The target is a bacterial helix-turn-helix domain-containing protein: MESQTAYKLLFTDYPDVVNVEQMCEMLGGICDKTAYRLLKSGKIKSFIVGRRYRIPKLNILEYLDLIEKSTA

The starting binder is a nanobody (VHH) of 122 residues: EVQVVESGGGLVQPGGSLRLSCAASGFGPGDVIYVMGWYRQAPGNQHERVAIITAKGYTLYPDSVKGRFTISRDNAKNTGYLQMNSLKSEDTAVYYCATRSIDEDIHLTWYWGQGTQVTVSS

A model of the two together, with the target as the first chain:
């Protein structure tokens, strides 16, 4: 429920599937090295097309945990 | 050492306004605060999220405060603000600032302030 609400309201200027540079911006300006660690570790689920990461925006929103799951 | 400090709480009449401030400091050079937020807890209740703002400026509010509260942040100063207008007695609570950061080792950490009391009563 809250993840879908966040999806409708957050990062509306970004497409449903983003590249690594866009993901870095969404995460507040993290560097490429940190971004690739997130992708390779699977903390943010993604897929590869043509040797490029493709990252569903929903997976970034779930990683950000903008809902109160942080109480755990 | 990371510190999160709230200020601006106090006693106010119904219909009044308060502006809370949140100063976050002590982050390492590679740390990124990707979200700042305000949470509140009244006696006997669970914590309630009242506002969050991402580093890019996107905001979320629950219906209970939408249109009355406005969150903002100054990324250069790692400072956040909560403008609370049209206050009601139901807004009486301890308000906590919280930040969530990611470091270069991809550790996600919540940092919470000590809380500031907001009391709305005649």
């Amino acid at each position: 429920m809250e993840s879908q609400t966040a999806y409708k309201l957050l990062f509306t200027d970004y497409p449903d599937v983003v590249n690594v540079e866009q993901m870095c911006e969404m995460l507040g300006g993290i560097c490429d090295k940190t971004a690739y660690r997130l992708l390779k570790s699977g903390k943010i689920k993604s897929f590869i097309v043509g040797r490029r990461y493709r990252i569903p925006k929903l997976n970034i929103l779930e990683y950000l945990d903008l809902i109160e799951k942080s109480t755990a | 050492e990371v510190q999160v400090v709230e200020s601006g709480g106090g006693l106010v009449q119904p219909g009044g306004s308060l502006r809370l401030s949140c100063a976050a400091s002590g982050f390492g050079p590679g740390d990124v605060i990707y979200v700042m937020g305000w949470y509140r807890q009244a006696p006997g209740n669970q914590h309630e999220r009242v506002a969050i703002i991402t580093a890019k400026g996107y905001t979320l509010y629950p219906d209970s405060v939408k249109g009355r509260f406005t969150i903002s942040r100054d990324n250069a100063k790692n400072t956040g603000y909560l403008q609370m207008n049209s206050l009601k007695s139901e807004d009486t609570a301890v308000y906590y600032c919280a930040t969530r950061s990611i470091d270069e080792d991809i550790h996600l950490t919540w940092y919470w302030g000590q809380g500031t009391q907001v009391t709305v009563s005649s």

In the starting model, the binder's CDR2 lies against target A6, L9, L10, F11, D13, Y14 and E25, while CDR1 covers target L27, G28, I30 and L64. CDR3 reaches target R37, L38, K43, Y63 and D65, and the framework meets target E68. Structures and binding outcomes alike come from computed predictions of the interface, with nothing measured. All edits are to the binder, and numbering runs sequentially along each chain rather than by an antibody scheme.

The first design carries R100L in CDR3, where the arginine forms a salt bridge with target D65. It is a poorer predicted binder than the start. The model cannot place it reliably, so the leucine's contacts are unknown, but losing the charge pair is a plausible cost.

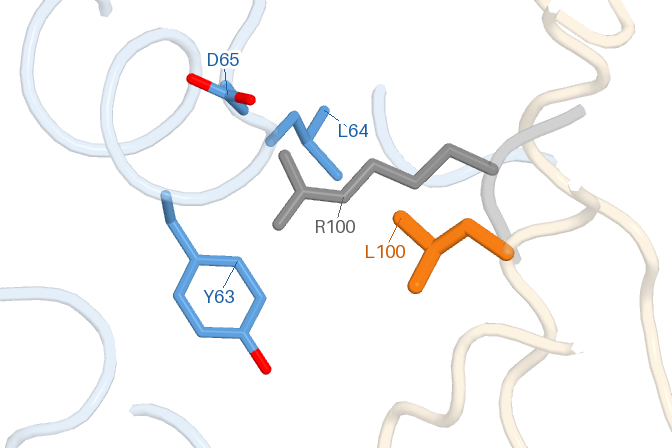
R100L beside target Y63, L64 and D65, with the old side chain in gray, the new one in orange and target residues in blue. Each close-up shows one of several predicted models, with close polar atoms joined by dashes; a bond that most other predictions lack is treated as absent in the text.

L60T changes a CDR2 leucine that rests on target A6, L9 and L10. Computed binding goes down, and no dependable pose emerges. Threonine is shorter and carries a hydroxyl, which probably suits this nonpolar patch less well.

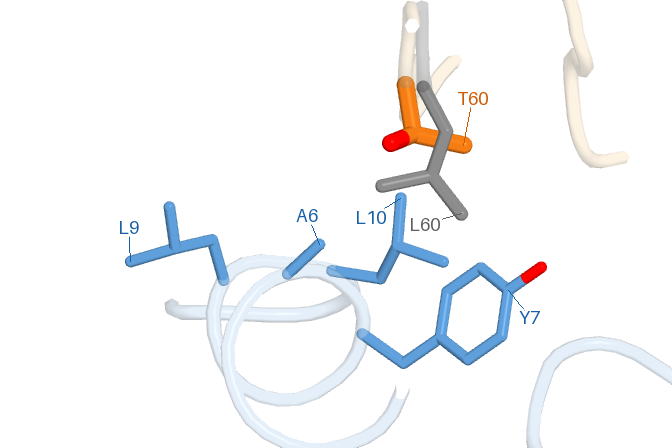
L60T with target A6, Y7, L9 and L10.

I106Y replaces a CDR3 isoleucine lying against target R37, L38 and K43. The design underperforms in silico. Its placement is uncertain, though a tyrosine ring may be too bulky to sit between the target's leucine and the stems of the neighboring basic side chains.

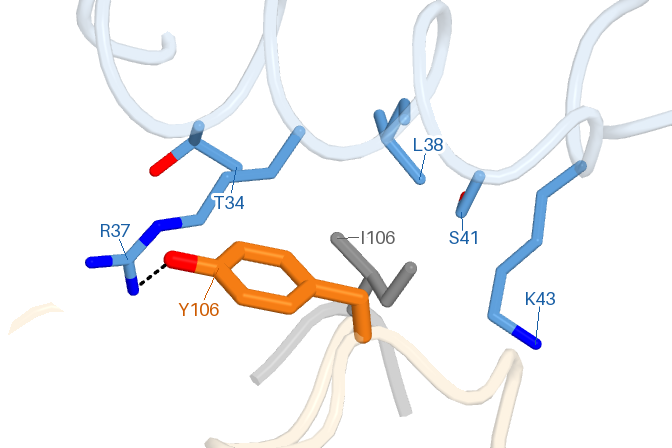
I106Y with target T34, R37, L38, S41 and K43.

R100Y+E104D+I106R alters three CDR3 residues: R100 pairs with target D65, E104 has a backbone hydrogen bond to target R37, and I106 touches target R37, L38 and K43. The combination is predicted to be deleterious, so the start remains the best design so far. There is no trustworthy pose to inspect. An arginine near target R37 and K43 could be repelled, and the salt bridge from position 100 is given up, but the edits cannot be judged separately.

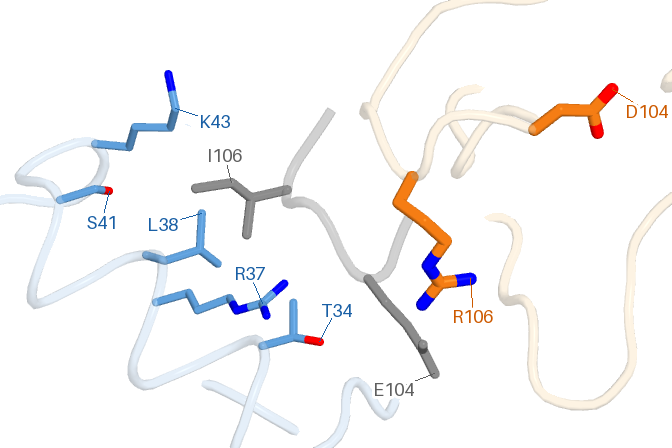
I106R and E104D laid onto the earlier design's pose, near target R37, L38 and K43.

V32P+Y34I+I106A spans CDR1 and CDR3. V32 sits on target G28 and I30, Y34 on target L27 and L64, and I106 on target R37, L38 and K43. Computed binding is about unchanged, and the edits are not kept. Each new residue retains its predecessor's partners, and A106 adds a backbone hydrogen bond to target Y63, while binder I102 loses target L38. These positions seem to tolerate other nonpolar residues, although gains and losses may be cancelling.

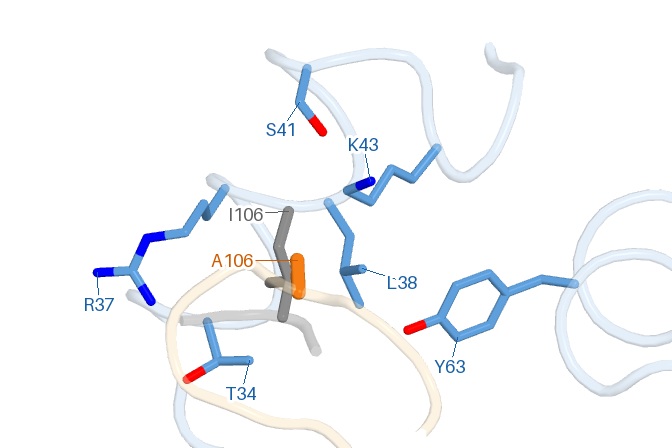
I106A with target R37, L38, K43 and Y63.

W110R swaps out a CDR3 tryptophan that has no consistent contact with the target. It outperforms the start in silico and becomes the best design so far. The arginine has no steady partner in this model either, though binder R100 gains a hydrogen bond to the backbone of target D65. The contacts explain little, but a positive charge near that aspartate may help.

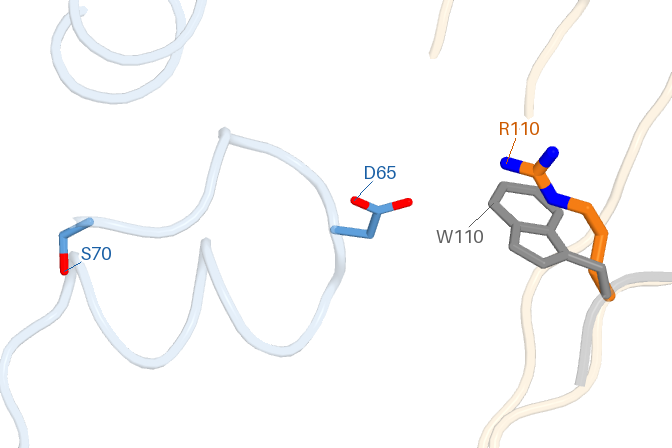
W110R with target D65 and S70.

On that background comes T54Y+Y58F+R100Y. In CDR2, T54 touches target F11, and Y58 lies on target L10 and F11 while hydrogen bonding to the backbone of target D13. R100 bonds to the backbone of target L64 and D65 and keeps its salt bridge. Computed binding falls sharply, and the pose is unresolved. The edits add bulk at 54, remove the hydroxyl at 58 and remove the charge at 100, any of which could contribute.

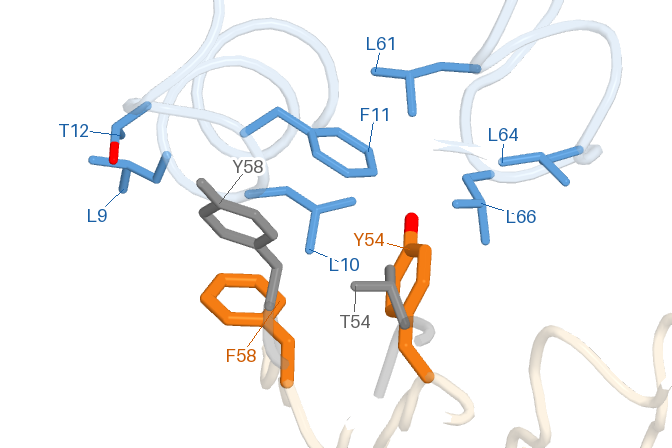
T54Y and Y58F with target L9, L10, F11, T12, L64 and L66.

K56I changes a CDR2 lysine that lies against target F11, Y14 and E25. The result is a better predicted binder, and the edit is carried forward with W110R. Isoleucine keeps those neighbors and adds target M26. Elsewhere, binder Y34 picks up contact with target L27, I30 and Y63, while binder D105 loses its salt bridge to target R37. The lysine shows no salt bridge with target E25, so a nonpolar side chain likely fits these largely hydrophobic surroundings better.

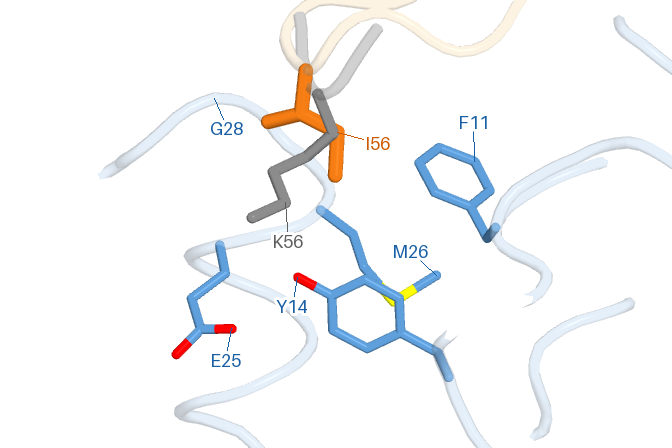
K56I with target F11, Y14, E25 and M26.

R100L is now tried alongside W110R and K56I. Here the arginine has a salt bridge to target D65 and a hydrogen bond to the backbone of target L64. Computed binding goes up, making this the best design so far. Leucine settles against target L64, and binder Y34 lets go of target I30. The same edit is unfavorable in the starting design, so its effect depends on context. One possibility is that R110 now supplies positive charge near target D65, freeing position 100 for hydrophobic contact.

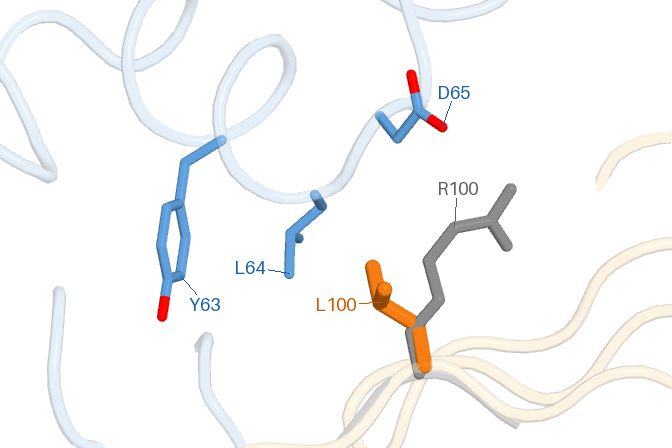
R100L with target Y63, L64 and D65.

T54N edits the threonine that touches target F11. It is predicted to be strongly deleterious, and the model finds no convincing arrangement. Asparagine is more polar and lacks threonine's methyl group, so it may sit poorly on the ring. Together with the design containing T54Y, this suggests a preference for a compact, partly nonpolar residue.

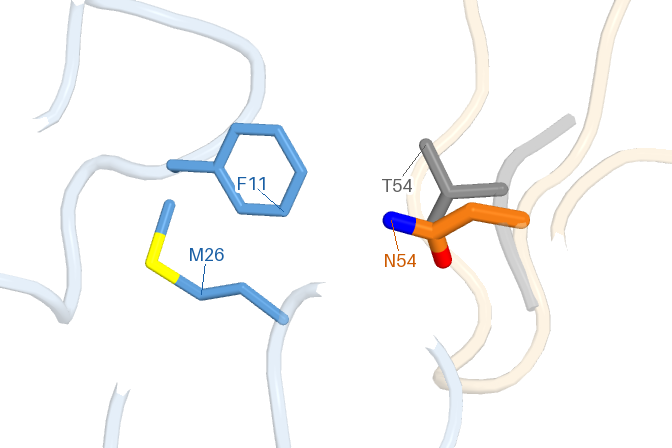
T54N with target F11 and M26.

Y34A+Y58D+I106G shrinks a side chain in each CDR. Y34 contacts target L27, Y63 and L64; Y58 covers target L10 and F11 and hydrogen bonds to target D13; I106 meets target R37, L38 and K43. The design outperforms the best design so far in silico, and all three edits go forward. A34 only grazes target L27 and L64, D58 touches target L10 and bonds to the backbone of target F11, and G106 makes a backbone hydrogen bond to target Y63. Binder I102 trades target L38 for L27, I30 and Y63, while binder I56 loses target M26. Removing the ring at 34 may make room for I102, though this design alone cannot assign credit.

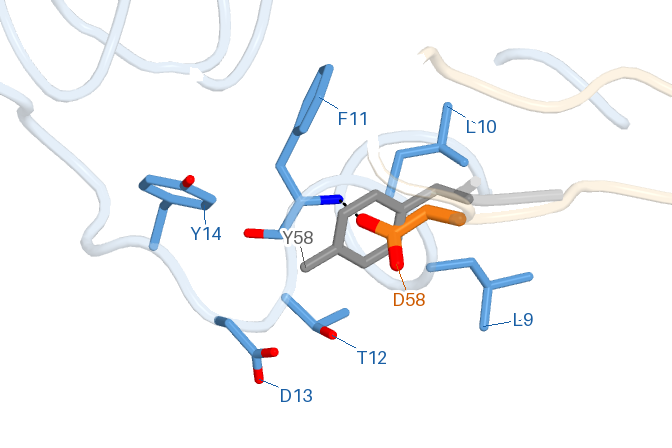
Y58D with target L10, F11, T12 and D13.

L100V shortens the leucine resting on target L64. The edit is predicted to be neutral and is not adopted. Valine makes no lasting contact, and binder R49 loses a hydrogen bond to the backbone of target D65. The leucine's contact therefore seems to add little, and the benefit of R100L may owe more to removing arginine from that background.

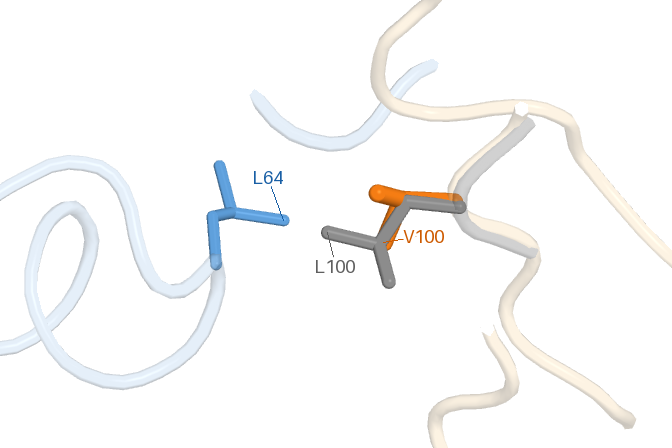
L100V with target L64.

I102F puts a ring in place of the CDR3 isoleucine that touches target L27, I30 and Y63. This is a poorer predicted binder. Phenylalanine retains those partners and even reaches target L38, so lost contacts do not explain the drop. Its rigid, flat shape may fit less comfortably than an aliphatic chain.

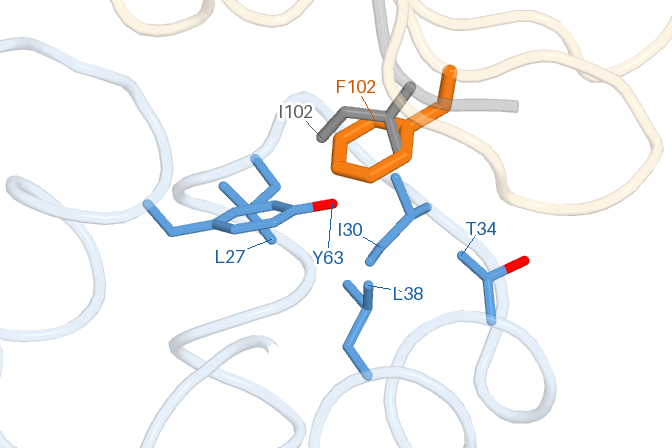
I102F with target L27, I30, L38 and Y63.

L60V trims the leucine on target A6, L9 and L10. Computed binding holds about level, and leucine stays. Valine keeps target L9 and L10 and exchanges A6 for M1, while binder R49 again loses its bond to the backbone of target D65. Valine is close to threonine in size, so polarity is the likelier problem with L60T, although the backgrounds differ.

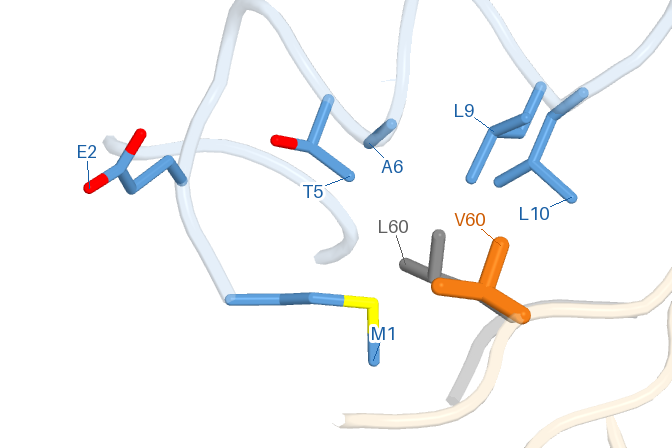
L60V with target M1, A6, L9 and L10.

I102L moves the branch point of the side chain facing target L27, I30 and Y63. The design performs about as well in silico as the best design so far, which keeps its place. Leucine touches the same residues, consistent with a site that accepts either aliphatic shape at this size.

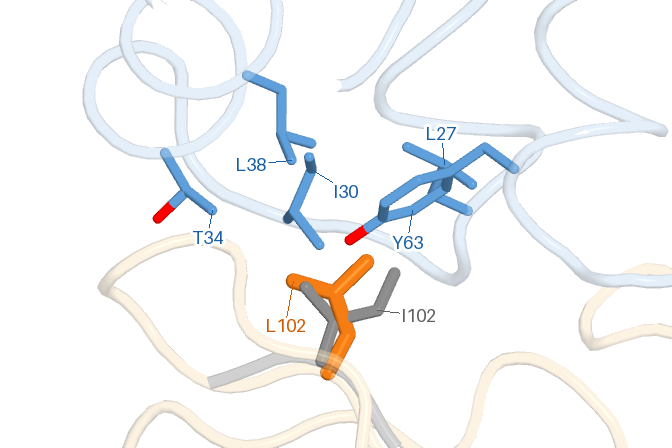
I102L with target L27, I30, L38 and Y63.

D58Y+G106I restores two starting residues. Beforehand, D58 touches target L10 and bonds to the backbone of target F11, and the G106 backbone bonds to target Y63. The pair is predicted to be beneficial and is kept. Y58 spreads over target L10, F11 and T12 and hydrogen bonds to target D13, including its backbone, while I106 regains target R37, L38 and K43. Binder I102 loses target I30, and binder E104 loses a backbone hydrogen bond to target T34. Fuller packing probably outweighs these losses. The design now differs from the one that established R100L only by Y34A, which isolates that edit as favorable in the predictions.

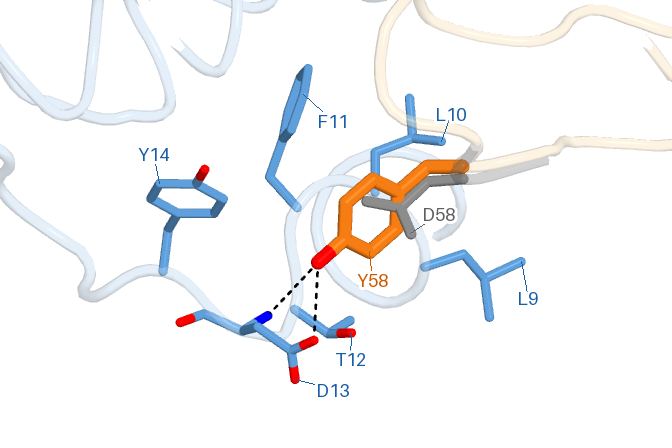
D58Y with target L10, F11, T12 and D13.

I102Y replaces the isoleucine, now seated on target L27 and Y63. Computed binding drops steeply. Tyrosine touches target L27 and I30 but not Y63, which gains a hydrogen bond from the backbone of binder I106. Binder V32, I52 and Y58 lose target I30, L10 and T12, respectively. As with phenylalanine, a ring seems to fit poorly, and the added hydroxyl may unsettle the wider interface.

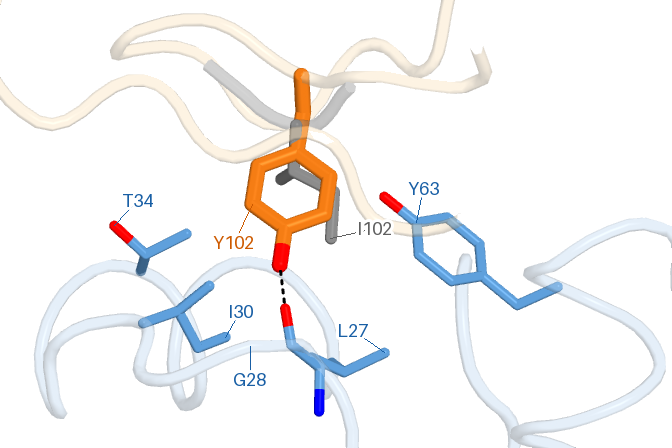
I102Y with target L27, I30, T34 and Y63.

L60D+I102P changes the leucine that now contacts target T5, A6 and L9 and the isoleucine on target L27 and Y63. The design is a far poorer predicted binder. D60 only brushes target L9 and L10, and P102 scarcely reaches target Y63. Binder D105 loses its salt bridge to target R37, although binder I106 gains a backbone hydrogen bond to target Y63 and binder L108 meets target L64. A charge on a nonpolar patch and a proline constraining CDR3 are both plausible causes.

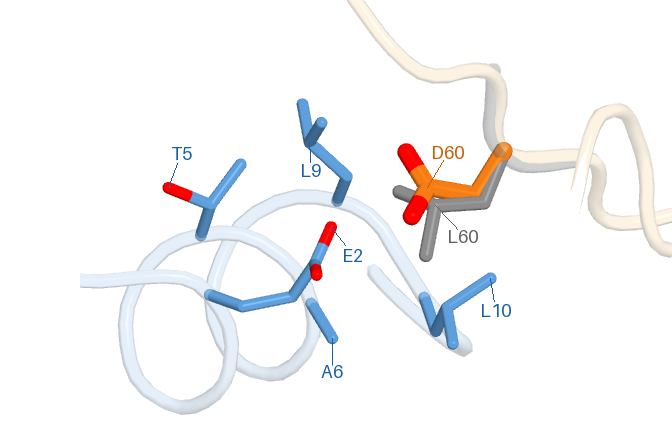
L60D with target E2, T5, A6, L9 and L10.

The best design overall, a far better predicted binder than the start, is Y34A+K56I+R100L+W110R: EVQVVESGGGLVQPGGSLRLSCAASGFGPGDVIAVMGWYRQAPGNQHERVAIITAIGYTLYPDSVKGRFTISRDNAKNTGYLQMNSLKSEDTAVYYCATLSIDEDIHLTRYWGQGTQVTVSS

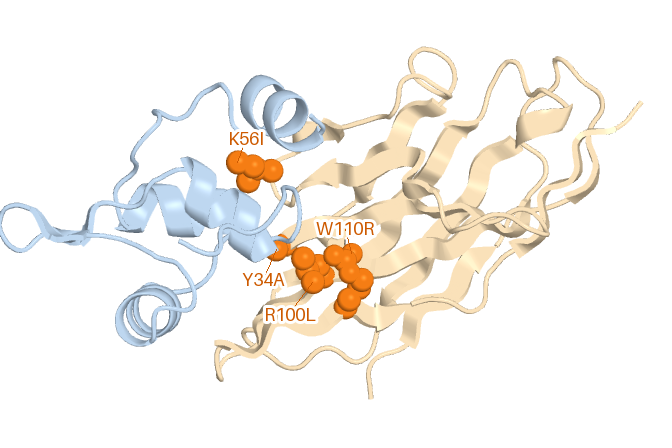
The final complex, with the target in pale blue, the binder in pale orange and side chains that differ from the start as orange spheres.

The final interface is modelled with confidence, and the predictions favor close hydrophobic packing supported by charge pairs. In CDR2, they favor compact T54 on target F11, nonpolar I56 among target F11, Y14, E25 and M26, and Y58 along target L10 to D13, although aspartate at 58 is tolerated in combination. Position 60 does best with leucine or valine against the target's first helix. Binder V32 covers target G28 and I30, and binder V35 and I52 share target L66.

Around target L27, Y63 and L64, the predictions favor a small residue at binder position 34, isoleucine or leucine at 102, and leucine or valine at 100 once I56 and R110 are present. Binder I106 lies on target R37, L38 and K43, and binder L108 on target Y63. Salt bridges join binder R49, D105 and R110 to target E2, R37 and D65, respectively. The predictions disfavor aromatic rings at 102, tyrosine at 106, asparagine at 54 and polar side chains at 60.